Biochemist: The target is a BNR/Asp-box repeat protein from Bacteroidales: MPQLVTCGSEFLRINAQKNSIEYSSNGGRTWHNRFCMSSVGTFRDLLVMGADLFAATSKGLYWSRNGGATWVTRYNNSAVGEFQTLATDGAVLLAGTSKGLFASRNQGMTWERRR

The starting nanobody, numbered sequentially rather than by an antibody scheme: QVQLVESGGGLVQAGDSLRLSCAASGRTSSIKYMAWFRQAPGKEREFVAAISWSGDSTYYADSVRGRFTISKDNAKNTVNLRMNSLKSEDTAIYYCAATPFYRLSGNRLELFMDYWGQGTQVTVSS

Predicted starting complex, target first:
């Protein structure tokens, strides 16, 4: 199920068929490609948390400061399992992984099991 | 601090409709989403439908899209699941769940649910 997020003045989404990030600056009426490189793996989820944009991918947790135009590894340690889904309550970043539910209080840099 | 109570389950025939309700009480101001899950005998619990606390956004599993409708009565803190065109594969215990987290997507959504009801049985005979 593709997740649509608001990032600044744009909407962003994952195009699962192309494994790409698309953006819209007109409320979702038209969409354009922003990122389609396989360097980050397969996109699974997106989350905006304040000024930060996160992606759960097959290669770990990635972070972007420019609306998904470039991505930097934020966490790729196998200790938490494969990142699958992302959520937040506004303060804490949560990840559903292959090993359970994990939480980060520092924007994805370290993780603790929550359940 | 949130209690969820399901009602409305029962035995019905294939093709029938049924309406489930989930009443939320306690510290409901923290809830962002309410959801229905189900668990058939011998299977893992699976997502059915979710609704945002405001009632503006709804989400459905592919297996129920077009047949089930989730809705919220904001005045009563009650979430309803209208199930139409029921099939034998819809037989399961249905659970109401709630979460303080927003942006529900992807798989393993049950991991994000902080609160669960006791479940209500729905049996669809052919």
């Amino acid at each position: 199920m593709p997740q649509l997020v608001t990032c600044g003045s744009e909407f962003l989404r994952i195009n699962a068929q192309k494994n790409s990030i698309e953006y819209s600056s007109n409320g979702g009426r038209t969409w354009h490609n922003r990122f389609c490189m396989s360097s980050v793996g397969t996109f699974r989820d997106l989350l905006v948390m304040g000024a930060d944009l996160f992606a759960a991918t097959s290669k770990g947790l990635y972070w972007s400061r420019n609306g998904g135009a470039t991505w930097v590894t934020r966490y790729n340690n196998s200790a938490v399992g494969e990142f699958q889904t992302l959520a937040t309550d506004g303060a804490v970043l949560l990840a559903g992984t292959s090993k359970g539910l994990f939480a980060s209080r520092n924007q994805g840099m370290t993780w603790e099991r929550r359940r | 601090q949130v209690q969820l109570v399901e009602s409305g389950g029962g035995l019905v025939q294939a093709g029938d409709s049924l309406r489930l309700s989930c009443a939320a009480s306690g510290r409901t101001s923290s809830i962002k989403y309410m959801a229905w899950f189900r668990q058939a005998p011998g299977k893992e619990r699976e997502f059915v439908a979710a609704i945002s606390w405001s009632g503006d956004s709804t989400y459905y599993a592919d297996s129920v899209r077009g047949r089930f409708t989730i809705s919220k009565d904001n005045a009563k803190n009650t979430v309803n699941l209208r199930m139409n065109s029921l099939k034998s594969e819809d037989t399961a215990i249905y659970y109401c769940a709630a979460t303080p987290f927003y942006r529900l997507s992807g798989n393993r959504l049950e991991l994000f649910m902080d609160y669960w009801g006791q479940g209500t049985q729905v049996t669809v005979s052919s």

Structural biologist: All structures and outcomes here are computed, with each effect inferred by comparing predicted interfaces rather than measured.

Biochemist: Does the nanobody's CDR3 swap L104->G retain, exceed or fall short of the starting design's binding?

Structural biologist: It is predicted to exceed it, making this mutant the incumbent. Leucine has no consistent target contact, whereas glycine forms a backbone-to-backbone hydrogen bond with target L86. The backbones of binder S105 and G106 now bond to target D45, and binder F112 meets L86. Glycine's flexibility probably lets the loop settle closer.

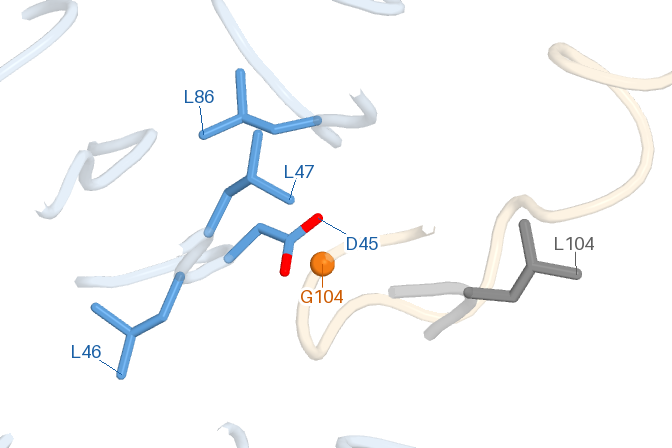
L104->G near target D45, L46, L47 and L86, with the old binder overlaid on the new pose, the old side chain gray, the new orange and target residues blue. Only one of the repeated predictions is pictured each time, with dashes for its possible hydrogen bonds; the text counts only contacts that most of the models share.

Biochemist: Is G106->R, in the same loop, an upgrade over the incumbent?

Structural biologist: No, it's a predicted sideways move, so the incumbent stays. Arginine gives up glycine's backbone bond to target D45 and only grazes target Q3. Elsewhere, gains such as binder R108 bonding to the backbone of target T97 may offset the losses.

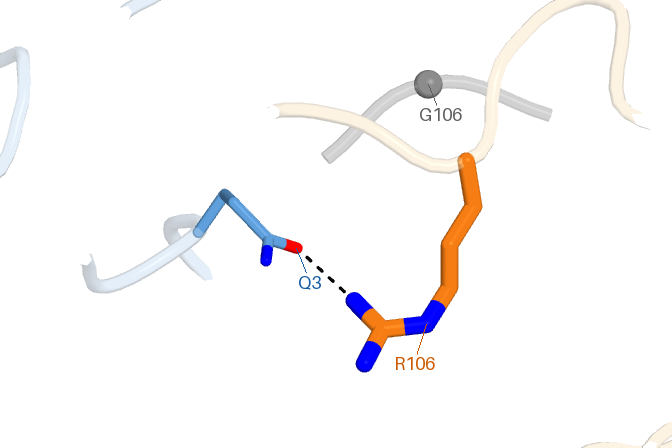
G106->R beside target Q3, with the old binder overlaid on the new pose.

Biochemist: Would S105->A with D114->N, both in CDR3, make binding worse or better?

Structural biologist: Worse in the model, which cannot place this mutant reliably. In the incumbent, S105 hydrogen-bonds to target Q3, D45 and L46, while D114 forms salt bridges with target R114 and R115. Removing the hydroxyl or the negative charge could hurt, but this pair cannot separate them.

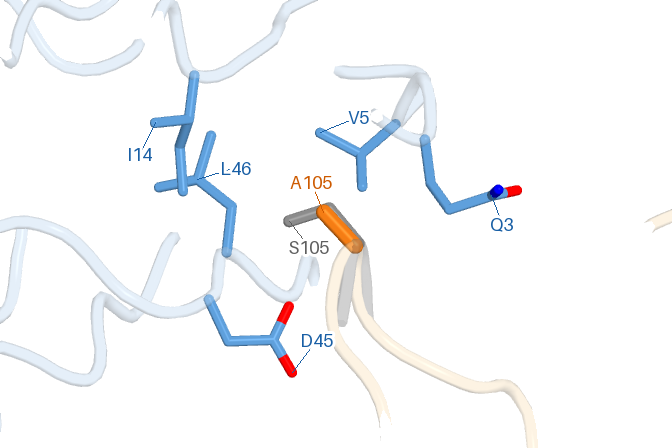
S105->A near target Q3, D45 and L46.

Biochemist: Does F101->A in CDR3 match, beat or trail the incumbent?

Structural biologist: Its predicted binding trails. The phenylalanine ring rests against target T88, D89, L94 and R114, while alanine only skims that patch. A methyl group seems too small to cover it.

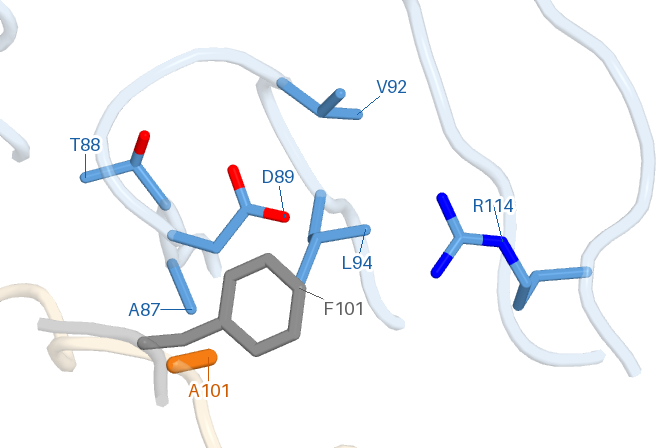
F101->A near target T88, D89, L94 and R114.

Biochemist: Is P100->K, next door, an upgrade?

Structural biologist: No, it's a predicted downgrade, with no trustworthy pose. Proline merely brushes target D89, so direct contacts explain little. Its rigid ring may hold CDR3 in shape, which a flexible lysine would not do.

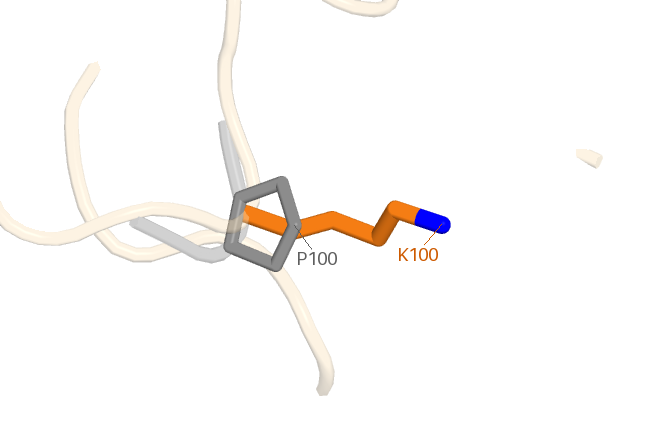
P100->K, with no target residue close enough to draw.

Biochemist: Would K32->A in CDR1 weaken or strengthen binding?

Structural biologist: The prediction is stronger binding, and this mutant becomes the incumbent. Neither residue contacts the target consistently, although binder F101 now also reaches target V92. Any benefit is presumably indirect, and the contacts don't reveal its cause.

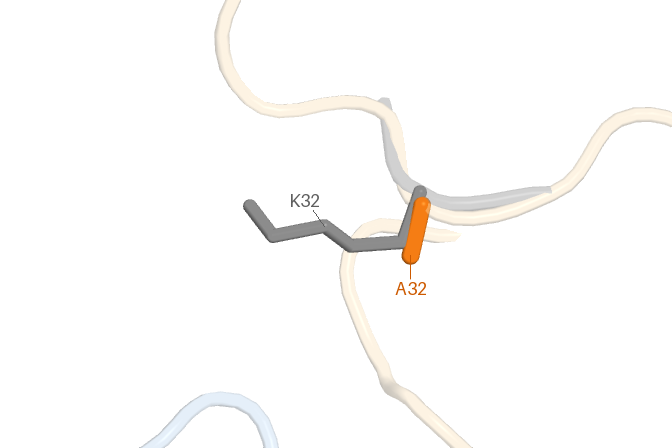
K32->A, with no target residue close enough to draw.

Biochemist: Does F101->L keep, surpass or fall short of that binding?

Structural biologist: It falls far short in the prediction, leaving no dependable pose. Phenylalanine spans target A87, T88, D89, V92, L94 and R114. Leucine is hydrophobic too, but branched and smaller, so together with alanine it suggests that this surface needs a broad, flat ring.

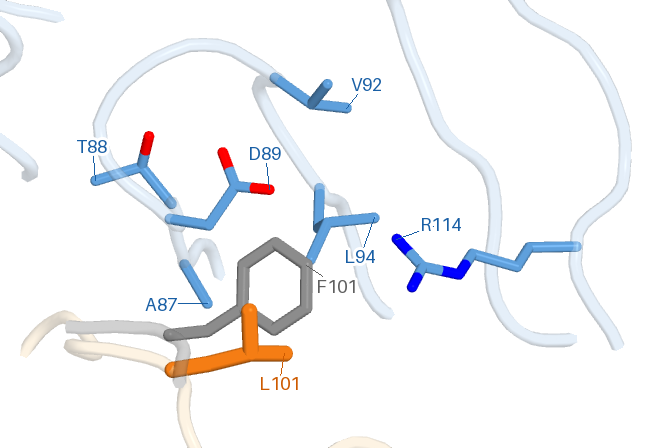
F101->L near target A87, T88, D89, V92, L94 and R114.

Biochemist: Is Y102->F with D114->N an upgrade for CDR3?

Structural biologist: No, the model rates it a downgrade. Position 102 keeps its backbone bond to target T88, but neutral asparagine loses the salt bridges to target R114 and R115. Binder F101 also loses target V92, and S105 its bonds to target L46. The missing charge is a plausible culprit, though neither swap is isolated.

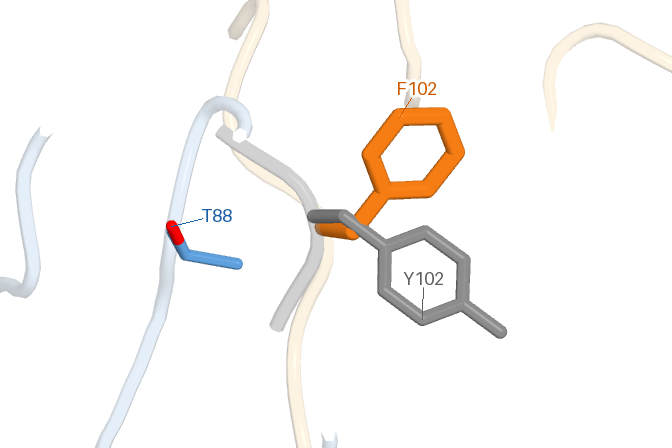
Y102->F beside target T88.

Biochemist: Would F101->Y with Y102->W make binding worse or better?

Structural biologist: Worse, as modelled. Tyrosine at 101 adds a hydrogen bond to target R114 but no longer packs against target A87 or V92. Tryptophan keeps the backbone bond to target T88. Farther along, binder S105 loses its bonds to target L46, and G106 its bond to target D45. Either bulkier ring might be shifting the loop.

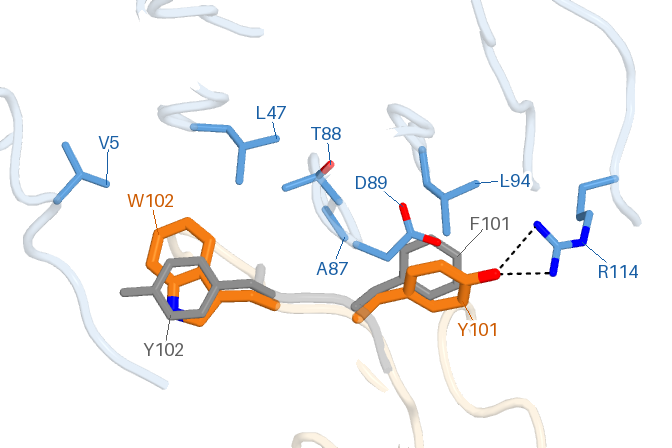
F101->Y and Y102->W near target A87, T88, D89, L94 and R114.

Biochemist: Does R103->V with G106->M in CDR3 retain, exceed or fall short of the incumbent's binding?

Structural biologist: It is predicted to exceed it by a wide margin, and both swaps carry forward. Arginine only grazes target L47, L86 and A87, whereas compact, nonpolar valine sits against A87 and bonds through its backbone to target Q3. Methionine trades glycine's bond to target D45 for packing against Q3. Binder Y59, in CDR2, and G104 also bond to Q3, while S105 loses some bonds to target D45 and L46. The grip seems to reorganize around Q3, though this mutant alone cannot divide the credit.

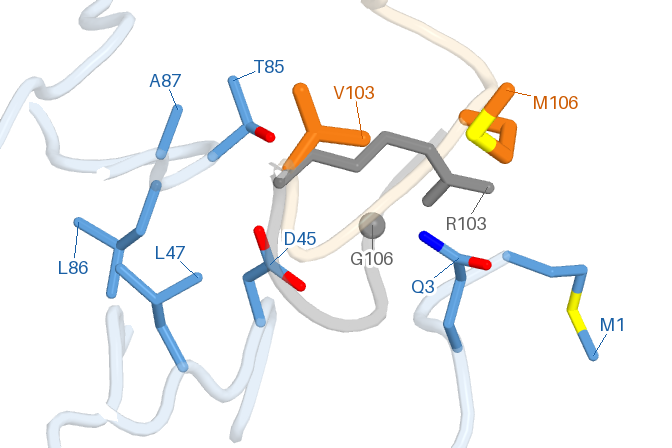
R103->V and G106->M near target Q3, D45, L47, L86 and A87.

Biochemist: Is V103->W with M113->Y, also in CDR3, an upgrade?

Structural biologist: No, it's a large predicted downgrade. Tryptophan loses valine's bond to target Q3 and, like arginine, only skims target L47, L86 and A87. Tyrosine loses methionine's backbone bond to target R115. Binder Y59, G104 and M106 also lose their hold on Q3. Position 103 may suit a compact residue, but either swap could be responsible.

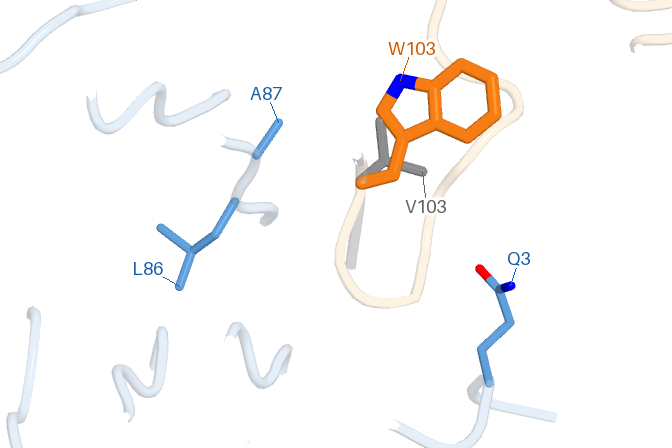
V103->W near target Q3, L86 and A87.

Biochemist: Would G104->Y hurt or help binding?

Structural biologist: It is expected to hurt. Tyrosine touches a wide patch, including target L4, V5 and R13, and bonds to the backbones of target Q3 and I14. Yet glycine's backbone pairing with target Q3 and L86 disappears, as do the bonds from binder Y59 and V103 to Q3 and from S105 to target D45. As with leucine, a bulky side chain seems to obstruct close backbone pairing.

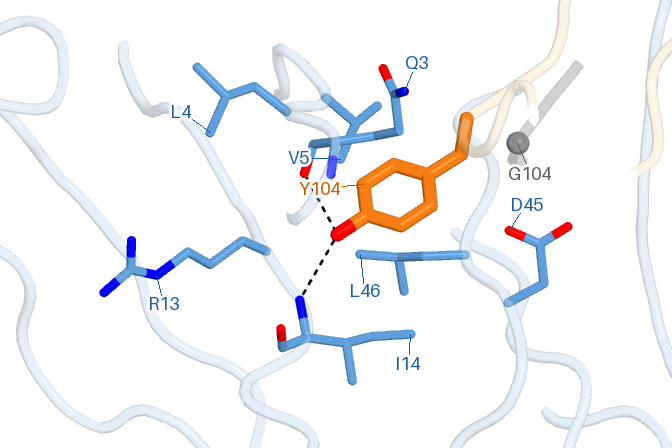
G104->Y near target Q3, L4, V5, R13, I14, D45 and L46.

Biochemist: Does L111->F in CDR3 match, beat or trail the incumbent?

Structural biologist: It trails in computed binding. The backbone bond to target R115 survives, but the side chain moves from target L101 to G96. Binder F112 gains contact with target L86, while R108 loses its hydrogen bond to target Q84. Leucine's shape probably fits this spot more closely.

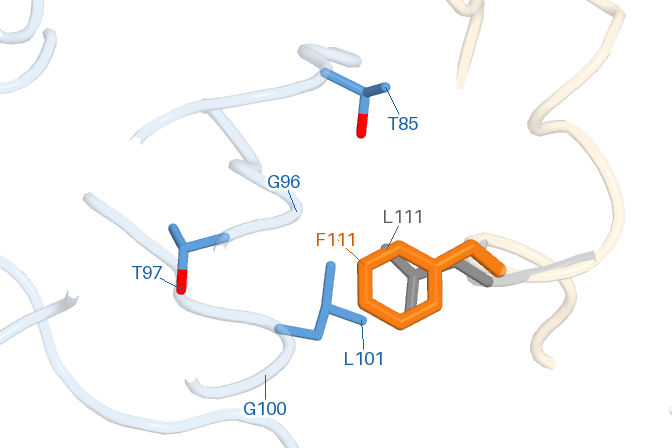
L111->F near target T85, G96 and L101.

Biochemist: Is Y102->W alone an upgrade?

Structural biologist: No, the prediction is a sideways move, and the incumbent stands. Both residues bond to target T88 through the backbone, which needs no particular ring. That points toward F101->Y as the trouble in their earlier pairing, although the background has since changed.

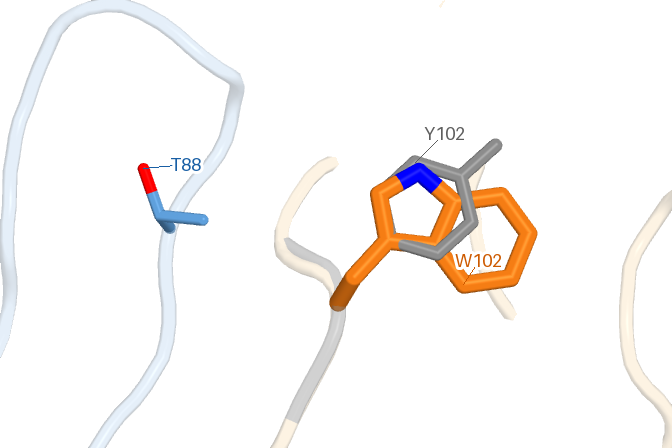
Y102->W beside target T88.

Biochemist: Would M106->G make binding worse or better?

Structural biologist: Far worse, by prediction. Glycine restores the backbone bond to target D45, and binder S105 regains its bonds to D45 and target L46. But methionine's packing against target Q3 vanishes, along with the Q3 bonds of binder V103 and G104 and valine's contact with target A87. So the earlier paired gain depends on methionine, at least alongside V103. It probably steadies the arrangement around Q3, which arginine only grazed.

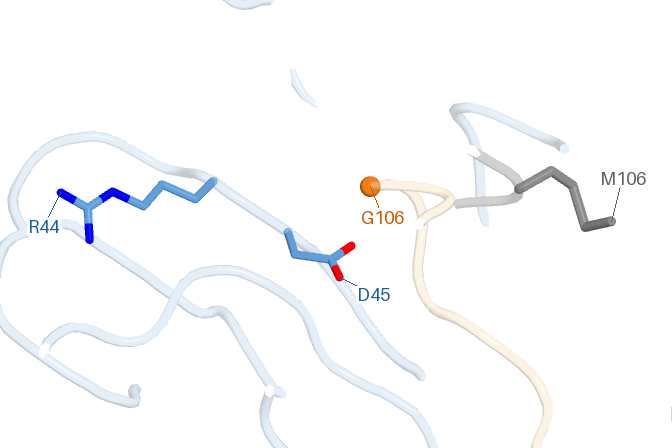
M106->G near target R44 and D45, with the old binder overlaid on the new pose.

Biochemist: Which design is best overall?

Structural biologist: The one carrying K32->A, R103->V, L104->G and G106->M, with a confidently modelled interface and far better predicted binding than the start: QVQLVESGGGLVQAGDSLRLSCAASGRTSSIAYMAWFRQAPGKEREFVAAISWSGDSTYYADSVRGRFTISKDNAKNTVNLRMNSLKSEDTAIYYCAATPFYVGSMNRLELFMDYWGQGTQVTVSS

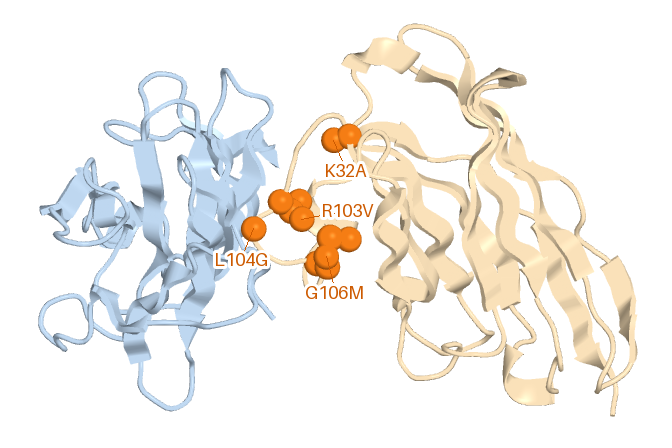
The final complex, with the target pale blue, the binder pale orange and side chains that differ from the start as orange spheres.

Biochemist: What does this target want from a binder?

Structural biologist: The predictions favor a CDR3 that combines close backbone pairing with well-fitted nonpolar side chains. They favor phenylalanine at 101 over the patch around target L94, compact valine at 103 against target A87, and glycine at 104 pairing with target Q3 and L86. Methionine at 106 packs against Q3, which also bonds to binder Y33 and Y59.

Binder L111 and F112 cover target L101 and nearby residues. Polar support comes from binder S105 to target D45, R108 to target Q84, and acidic D114 to target R114 and R115. Position 102 bonds through its backbone and accepts tyrosine or tryptophan, while proline at 100 and alanine at 32 appear to help indirectly.

The predictions argue against smaller side chains at 101, bulk at 104, phenylalanine at 111, glycine at 106 alongside V103, and lysine at 32 or 100. Less certainly, since these come only from paired swaps, they discourage tyrosine at 101, tryptophan at 103 and removing the charge at 114.